Antibody Fv variants against a bacterial DUF2635 domain-containing protein

Target sequence: MEKPKVPTFTIKPRAGIAVKDPETLEPLKKTGESKPRNTYWLRRVSDGDCTVVEPSTKQTTIKKEAKS

Starting Fv: VH: EVQLVQSGAEVKKPGSSVKVSCKASGGSIKYAKLSWVRQAPGQGLEWMGVIRPIYDKTNYAQKFQGRVTITADESTSTAYMELSSLRSEDTAVYYCARIERGKLIFDYWGQGTLVTVSS VL: NFMLTQPHSVSESPGKTVTISCTRSSGFGSFDLLQWYQQRPGSAPTTVIYENSKRASGVPDRFSGSIDSSSNSASLTISGLKTEDEADYYCQSFDFYTKRYVFGGGTKLTVL

Modelled complex:
């Protein structure tokens, strides 16, 4: 399993729920942590269990929300 | 087997509102995502918005922000889409669709509801 | 928010191969979990390809999907074209930052 590393993104759980990493069995930190951008984590975001957090990002996030 | 049954066709005047219902059979809507997609005559699919009933959370396409409201009633397994300030350009077939938990796929579609906006 | 652009129409003869493109407007990175739908006149769309390249149940293996991250494009390829493949085809993705769904403009496939 020596392929180049997969892309990552920073995600945090929705307030008031625990979202566990299926490999480590540990819940995500409330403030967010870096995870591989794989099908499992993308599905958690699509269901609303998690939100993507962008590093330089409050201005960019605000723009995306406003344009949406 | 999941089925989505929508309310019947409507004819509306410009400036009015329409509310289309979508009743799901064959399972709870709580953990699914329910979305509305419209198709004007001869045009493509245009996504309008989605509700996640478990969190009572909506996301709308920017074009419809401020005019569309999507709601869900878990006790009747029914989603609703209300579009206000109607114009002739809103004439379309309005589809509801269900996206299962953990998926991004519009796998279940209602039969569509024709809304005609004319003076 | 990004857009998905498809050619308005494509045509090809029975037995031949056609490719329908889907290009992401922003030029950033790879597609994330892209779907393809087929829509026949008077009917709701049905799933052909999901998660970039997986065929939905009952879809013939002459339908295939692929992603080209370097050009921010996806392709639906239909080999051995049959007249029954004549339909509109839509790509669809999801914007994970805004939690919004995005459809391509659709491609009318004519089998001549």
């Amino acid at each position: 399993m020596e392929k180049p590393k997969v892309p990552t993104f920073t995600i945090k759980p929705r307030a008031g729920i625990a979202v566990k990493d299926p490999e480590t069995l540990e819940p995500l930190k409330k403030t967010g942590e870096s995870k591989p951008r794989n099908t499992y984590w993308l599905r958690r975001v699509s269901d609303g269990d998690c939100t993507v957090v962008e590093p330089s990002t409050k201005q960019t996030t605000i723009k995306k929300e406003a344009k949406s | 087997e999941v089925q989505l049954v929508q309310s019947g066709a409507e004819v509306k005047k410009p400036g009015s509102s329409v509310k289309v219902s979508c009743k799901a059979s064959g399972g709870s809507i709580k953990y699914a995502k329910l979305s509305w997609v419209r198709q004007a005559p001869g045009q493509g699919l245009e996504w309008m918005g989605v509700i996640r009933p478990i969190y009572d959370k909506t996301n709308y396409a920017q074009k419809f922000q401020g005019r569309v409201t999507i709601t869900a009633d878990e006790s009747t397994s029914t989603a609703y889409m209300e579009l206000s300030s109607l114009r002739s350009e809103d004439t379309a077939v309005y589809y509801c669709a269900r996206i299962e938990r953990g998926k991004l796929i519009f796998d279940y579609w209602g039969q569509g509801t024709l809304v005609t906006v004319s003076s | 928010n990004f857009m998905l652009t498809q050619p308005h129409s494509v045509s090809e003869s029975p037995g031949k191969t056609v490719t329908i493109s889907c290009t992401r407007s922003s030029g950033f990175g790879s597609f994330d979990l892209l779907q393809w739908y087929q829509q026949r006149p008077g009917s709701a769309p049905t799933t052909v390809i999901y998660e970039n390249s997986k065929r939905a149940s009952g879809v013939p293996d002459r339908f295939s999907g692929s992603i080209d991250s370097s050009s921010n494009s996806a392709s639906l390829t239909i080999s051995g074209l049959k007249t029954e493949d004549e339909a509109d085809y839509y790509c669809q993705s999801f914007d994970f930052y805004t939690k919004r769904y995005v459809f391509g403009g659709g491609t009318k496939l004519t089998v001549l």

The site on the DUF2635 protein centers on a helix carrying Leu42, Arg43, Val45, Ser46 and Asp47, flanked by loops and strands. At the start, VH meets Asp47 and its surroundings, while VL covers Leu42 and Val45 and forms salt bridges with Arg37 and Arg43. Binder residues are marked VH or VL, unmarked residues are the target's, and numbering is sequential along each chain.

All structures and binding outcomes here are predicted, not measured. Each step is compared with the reference, the best design so far.

Step 1, VH R101L with VL F94L, is computed to be strongly unfavorable. In the starting Fv, VH Arg101 grazes Asp47 and VL Phe94 rests against Ser46. The variant has no reliable pose, and the cost could lie in the lost charge, the lost ring or both.

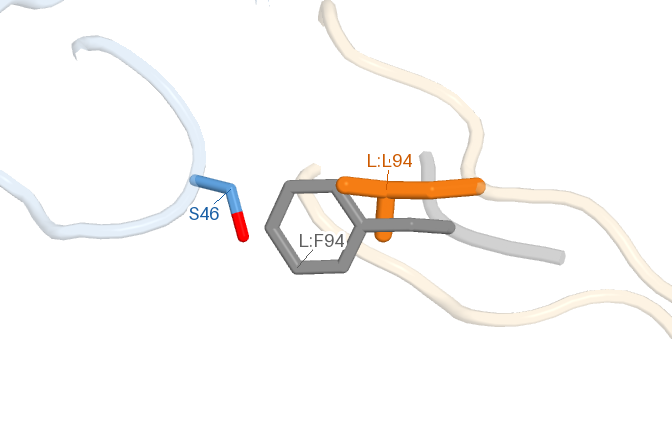
VL F94L beside Ser46, with the old side chain in gray, the new one in orange and target residues in blue. Throughout, dashed lines are the polar contacts of just the one model drawn; only those that persist from model to model count as bonds in the text.

Step 2 pairs VH R101E with VL L33V and is computed to be unfavorable. One edit puts an acid near Asp47, and the other shortens a side chain lying on Leu42. Repulsion and looser packing are plausible, but the model cannot place this Fv with confidence.

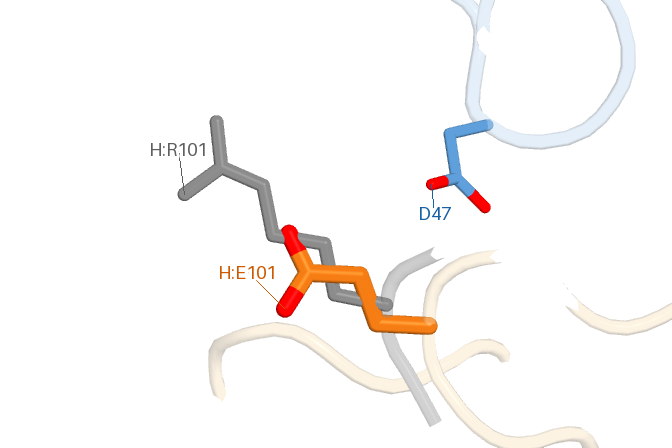
VH R101E beside Asp47.

In step 3, VH K33R and VH G102N are computed to be strongly unfavorable. VH Lys33 forms a salt bridge with Asp47, and the backbone of VH Gly102 hydrogen bonds to Arg43 and Asp47. No dependable pose remains. Arginine keeps the charge, so bulk or altered backbone geometry is the likelier problem.

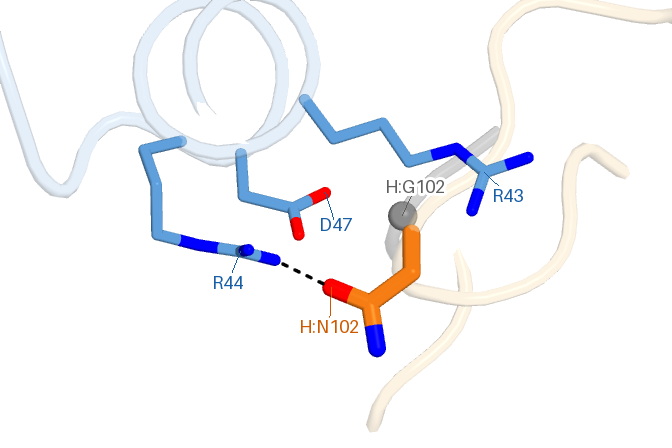
VH G102N with Arg43, Arg44 and Asp47.

Step 4, VL F96V alone, is computed to be favorable. The phenylalanine in CDR-L3 lies on Leu42 and Val45, whereas valine meets the strand residues Phe9 and Val52. VL Phe94 and VL Lys99 take up Val45, and the VH Lys103 backbone gains a hydrogen bond to Ser46. A compact side chain probably lets the loop settle into this hydrophobic patch. This variant becomes the reference.

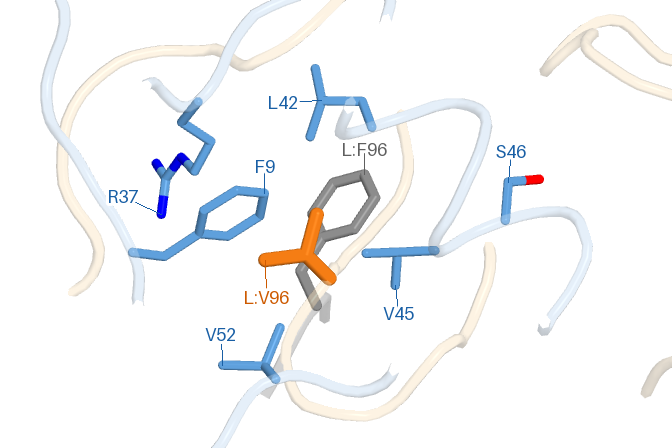
VL F96V among Phe9, Leu42, Val45 and Val52.

Step 5 combines VL F31G and VL L33E, and the result is computed to be strongly unfavorable. In CDR-L1, VL Phe31 has no lasting target contact, while VL Leu33 sits against Thr39 and Leu42. The pair adds flexibility and charge to one loop, but without a trustworthy pose the cause stays open.

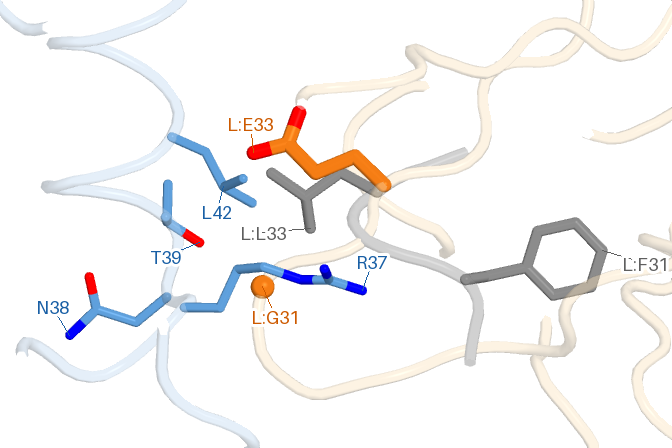
VL L33E and VL F31G, overlaid on the earlier pose, near Arg37, Asn38, Thr39 and Leu42.

Step 6, VH K57T with VL F31G, is computed to be favorable. VH position 57 only brushes Arg14 before and after, while VL Gly31 now lightly meets Arg37, Asn38, Thr39 and Leu42. New packing joins VH Arg52 to Asp47, VL Val96 to Val45 and VL Tyr97 to Phe9, although VL Leu33 leaves Leu42 and the VH Lys103 hydrogen bond goes. Less positive charge near Arg14, from which VL Lys99 also withdraws, may help, as may shedding the ring. Both edits enter the reference.

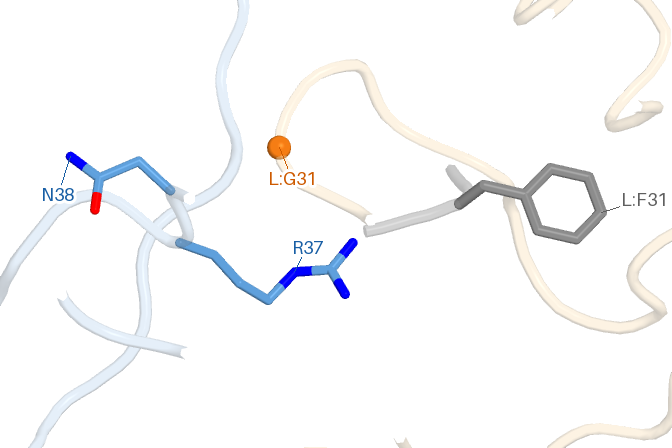
VL F31G near Arg37 and Asn38, with the old binder overlaid on the new pose.

In step 7, VH L104F with VL K99G is computed to be about neutral. VH Leu104 skims Leu42 and Ser46, and phenylalanine presses against both and Arg43. VL Gly99 gives up the lysine's packing with Val45 and Thr51 and its hydrogen bond to Thr51. Elsewhere, VH Arg101 pairs with Asp49 and the VH Tyr55 backbone bonds to Arg14. Neither edit is kept.

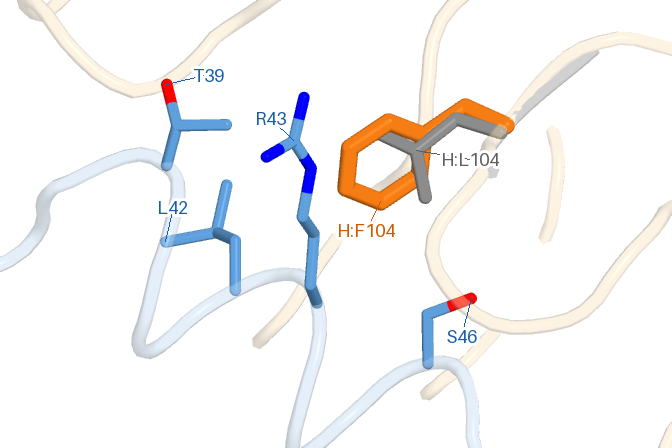
VH L104F with Thr39, Leu42, Arg43 and Ser46, the old binder overlaid on the new pose.

Step 8 takes VH L104F by itself, which is computed to be unfavorable. The ring makes the same helix contacts, but VL Tyr97 loses Phe9, so extra bulk here may disturb the fit elsewhere. Comparison with step 7 suggests that VL K99G offsets this cost, despite the contacts it removes.

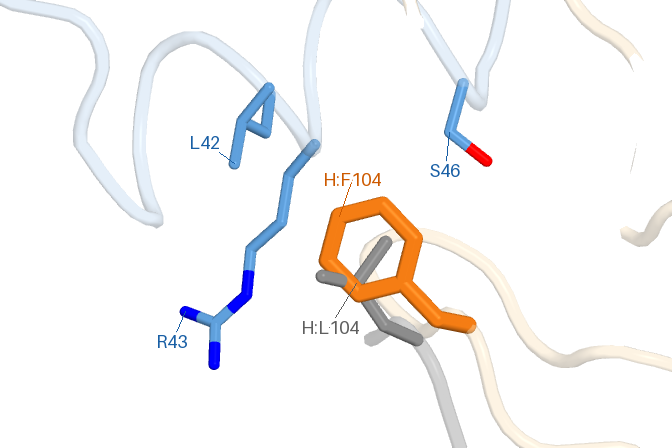
VH L104F with Leu42, Arg43 and Ser46.

Step 9, VH K33F, is computed to be strongly unfavorable. The CDR-H1 lysine hydrogen bonds to Ser46 as well as pairing with Asp47. Phenylalanine's ring can do neither, and no convincing pose emerges. This single edit suggests that the end of the helix needs a polar, positive partner.

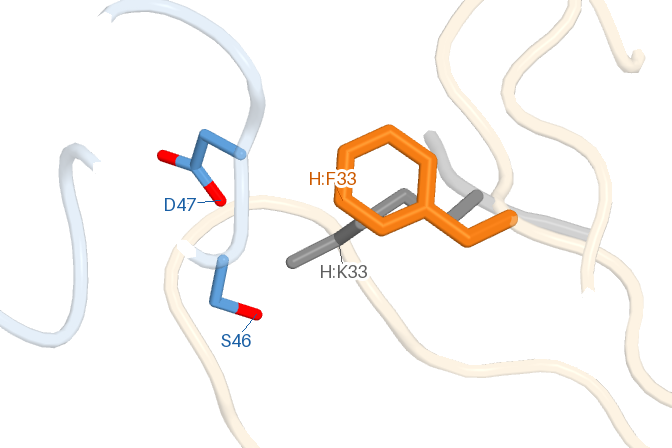
VH K33F beside Ser46 and Asp47.

Together, VH Y55W and VH G102E in step 10 are computed to be strongly unfavorable. Tryptophan keeps the tyrosine's packing with Arg14, Ile17 and Gly48, but trades a hydrogen bond to Asp49 for one to the Asp47 backbone. VH Glu102 retains the backbone bonds and gains a salt bridge with Arg44, yet lies close to Asp47. VH Arg101 gains contact with Asp47 and Asp49, while VL Lys99 loses Val45 and its bond to Thr51. Repulsion between the acids may outweigh the gains, though neither edit is isolated.

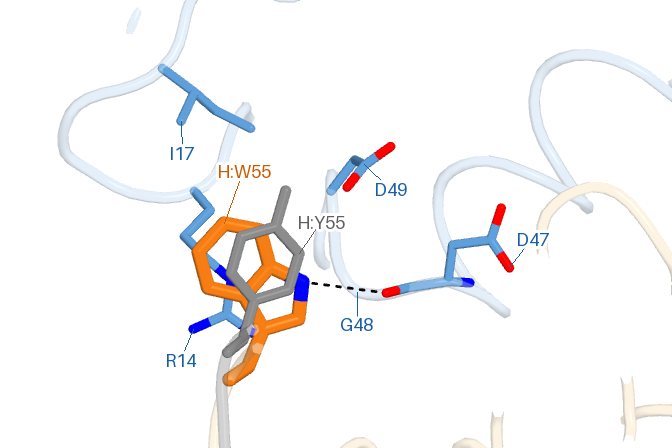
VH Y55W among Arg14, Ile17, Asp47, Gly48 and Asp49.

Step 11, VL G29L with VL V96I, is computed to be unfavorable. VL Leu29 loses the glycine's faint contact with Arg37. VL Ile96 keeps Phe9, Leu42 and Val52 but exchanges Val45 for Arg37. Although VH gains contacts with Ser46, VL Tyr97 leaves Phe9 and VL Lys99 approaches the like-charged Arg14. The larger isoleucine may displace CDR-L3, or CDR-L1 may need its glycine.

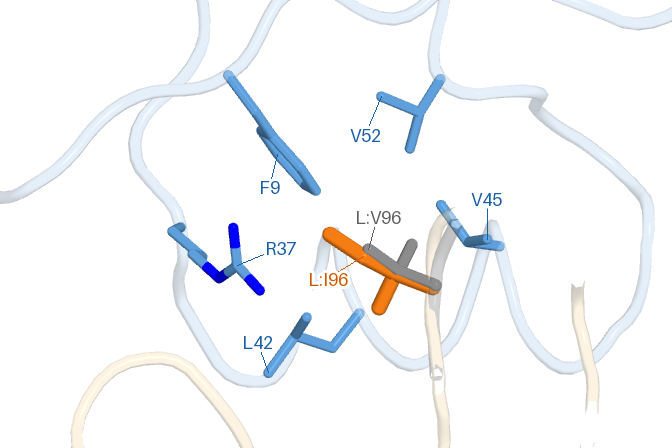
VL V96I with Phe9, Arg37, Leu42, Val45 and Val52, the old binder overlaid on the new pose.

For step 12, VH Y55E plus VL K99Y is computed to be strongly unfavorable. An acid replaces the ring that hydrogen bonds to Asp49, and a bulky ring replaces the lysine on Val45 and Thr51. Repulsion from Asp49 is a reasonable guess, with no reliable pose to check it against.

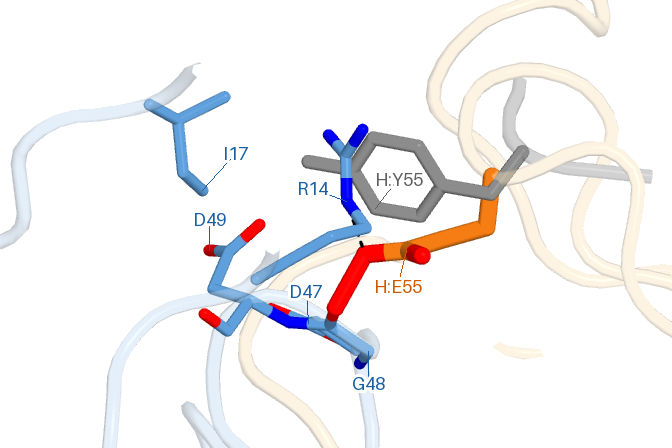
VH Y55E among Arg14, Ile17, Asp47, Gly48 and Asp49.

The lone edit in step 13, VL Y101L, is computed to be unfavorable. The tyrosine hydrogen bonds to Ser46, whereas the shorter, nonpolar leucine makes no persistent contact. VL Tyr97 also loses Phe9. New contacts elsewhere with Leu42, Arg43 and Asp49 apparently fail to compensate.

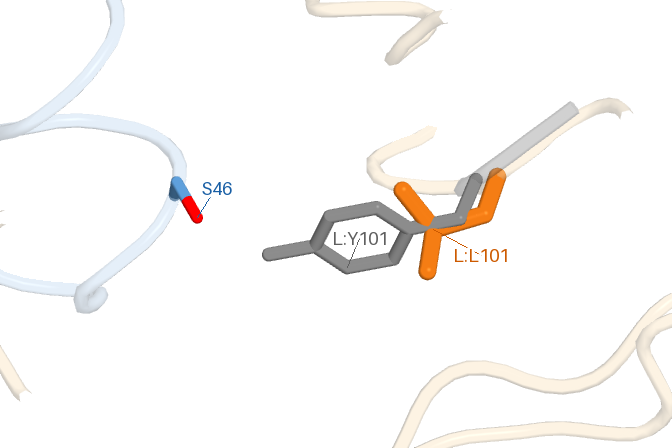
VL Y101L beside Ser46.

Step 14, VL L33E with VL Y97R, is computed to be favorable. VL Glu33 stays against Thr39 and adds a salt bridge with Arg43. VL Arg97 trades the tyrosine's packing with Phe9, Arg37 and Val52 for a salt bridge with Glu54. VL Ser30 now meets Pro7 and hydrogen bonds with Arg37, while VL Tyr101 lets go of Ser46. Matching charges plausibly explains the gain, and both edits join the reference. This design differs from the step 5 variant only by VH K57T and VL Y97R, so the same CDR-L1 sequence fares very differently in another setting.

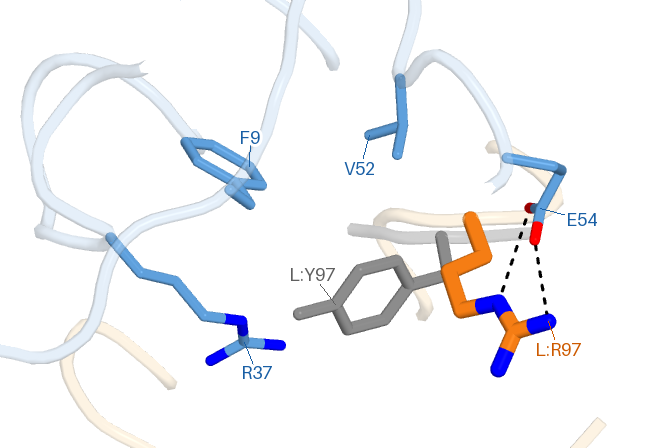
VL Y97R with Phe9, Arg37, Val52 and Glu54.

In step 15, VH R52D and VL D32I are computed to be strongly unfavorable. VH Arg52 lies against Asp47 and hydrogen bonds to its backbone, and VL Asp32 pairs with Arg37. The variant cannot be placed confidently, but both edits would be expected to spoil the charge match.

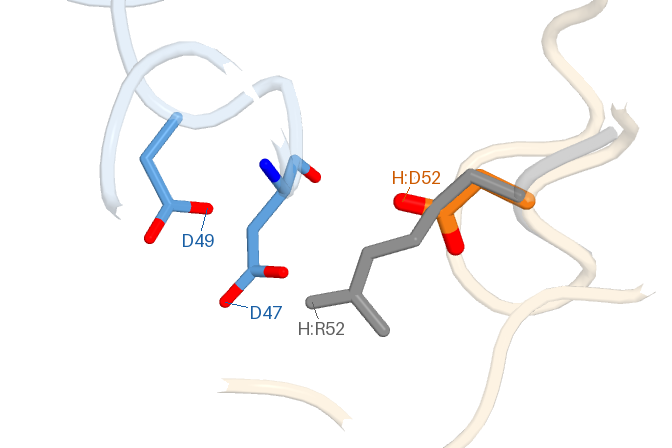
VH R52D, overlaid on the earlier pose, near Asp47 and Asp49.

Step 16 brings VL S30H and VL V96L and is computed to be unfavorable. Histidine adds Val6 to the Pro7 contact but loses the serine's hydrogen bond to the Arg37 backbone. Leucine touches the same residues as valine, yet VL Phe94 loses Val45 and VL Lys99 loses Thr51, while VH Arg52 gains a salt bridge with Asp49. Crowding at VL position 96 would fit steps 4 and 11, though the histidine may share the cost.

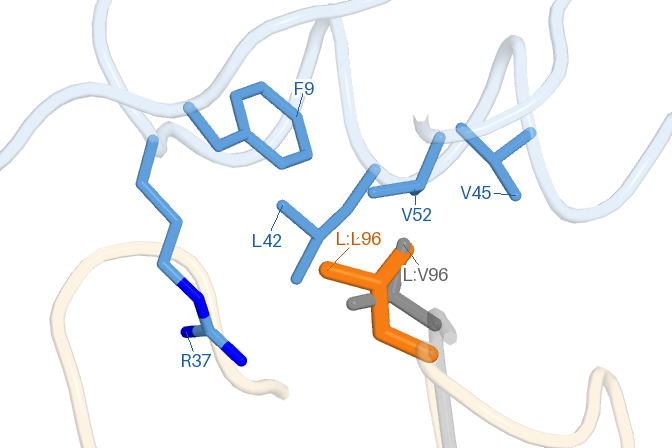
VL V96L among Phe9, Arg37, Leu42, Val45 and Val52.

Step 17, VH R52E alone, is computed to be strongly unfavorable. The arginine's packing and hydrogen bond at Asp47 give way to an acid facing an acid. The pose shifts and VH Lys33 loses its packing against Asp47, consistent with repulsion unsettling the surrounding contacts.

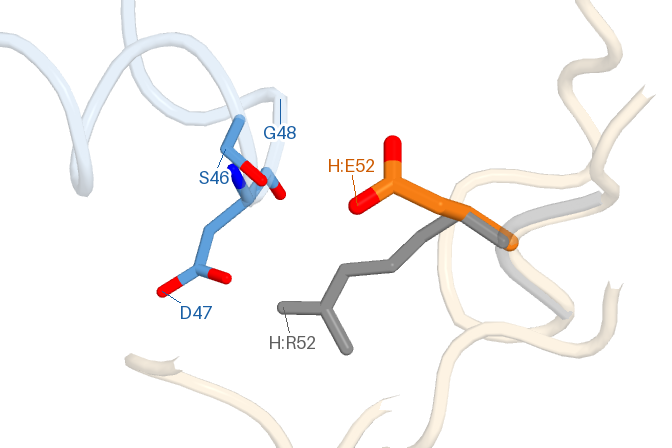
VH R52E with Ser46, Asp47 and Gly48, the old binder overlaid on the new pose.

The best design overall is the step 14 reference, carrying VH K57T and VL F31G, L33E, F96V and Y97R. It is computed to be far more favorable than the start, with a confidently predicted interface.

Final Fv: VH: EVQLVQSGAEVKKPGSSVKVSCKASGGSIKYAKLSWVRQAPGQGLEWMGVIRPIYDTTNYAQKFQGRVTITADESTSTAYMELSSLRSEDTAVYYCARIERGKLIFDYWGQGTLVTVSS VL: NFMLTQPHSVSESPGKTVTISCTRSSGFGSGDELQWYQQRPGSAPTTVIYENSKRASGVPDRFSGSIDSSSNSASLTISGLKTEDEADYYCQSFDVRTKRYVFGGGTKLTVL

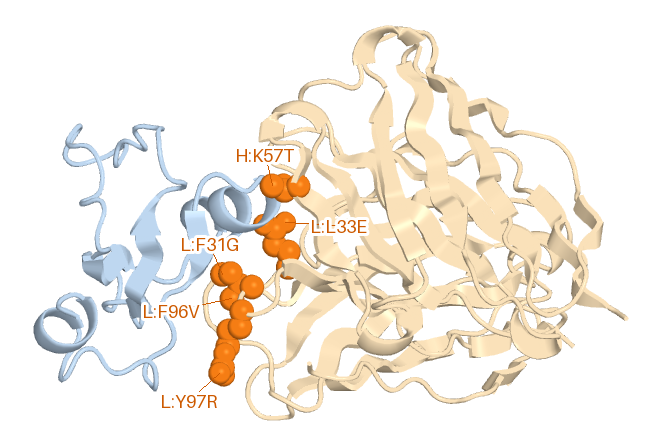
The final complex, with the target in pale blue, the binder in pale orange and side chains that differ from the start as orange spheres.

The predictions favor positive, hydrogen-bonding side chains around Ser46 and Asp47, most clearly VH Lys33 and VH Arg52. They also favor keeping VH Gly102 against the helix and VH Tyr55 at Asp49, though that evidence comes from paired edits. The patch of Phe9, Leu42, Val45 and Val52 is best served by a compact hydrophobic residue, VL Val96, with VL Phe94 alongside. In the best model, VL Asp32 faces Arg37, VL Glu33 and VL Glu51 face Arg43, and VL Arg97 faces Glu54, while VL Ser30 and VL Lys99 add hydrogen bonds.

The predictions disfavor acids near Asp47 and Asp49, a nonpolar ring at VH position 33 and larger side chains at VL position 96. Added contact is not enough to justify added bulk, as phenylalanine at VH position 104 touches more of the helix with no predicted gain in binding.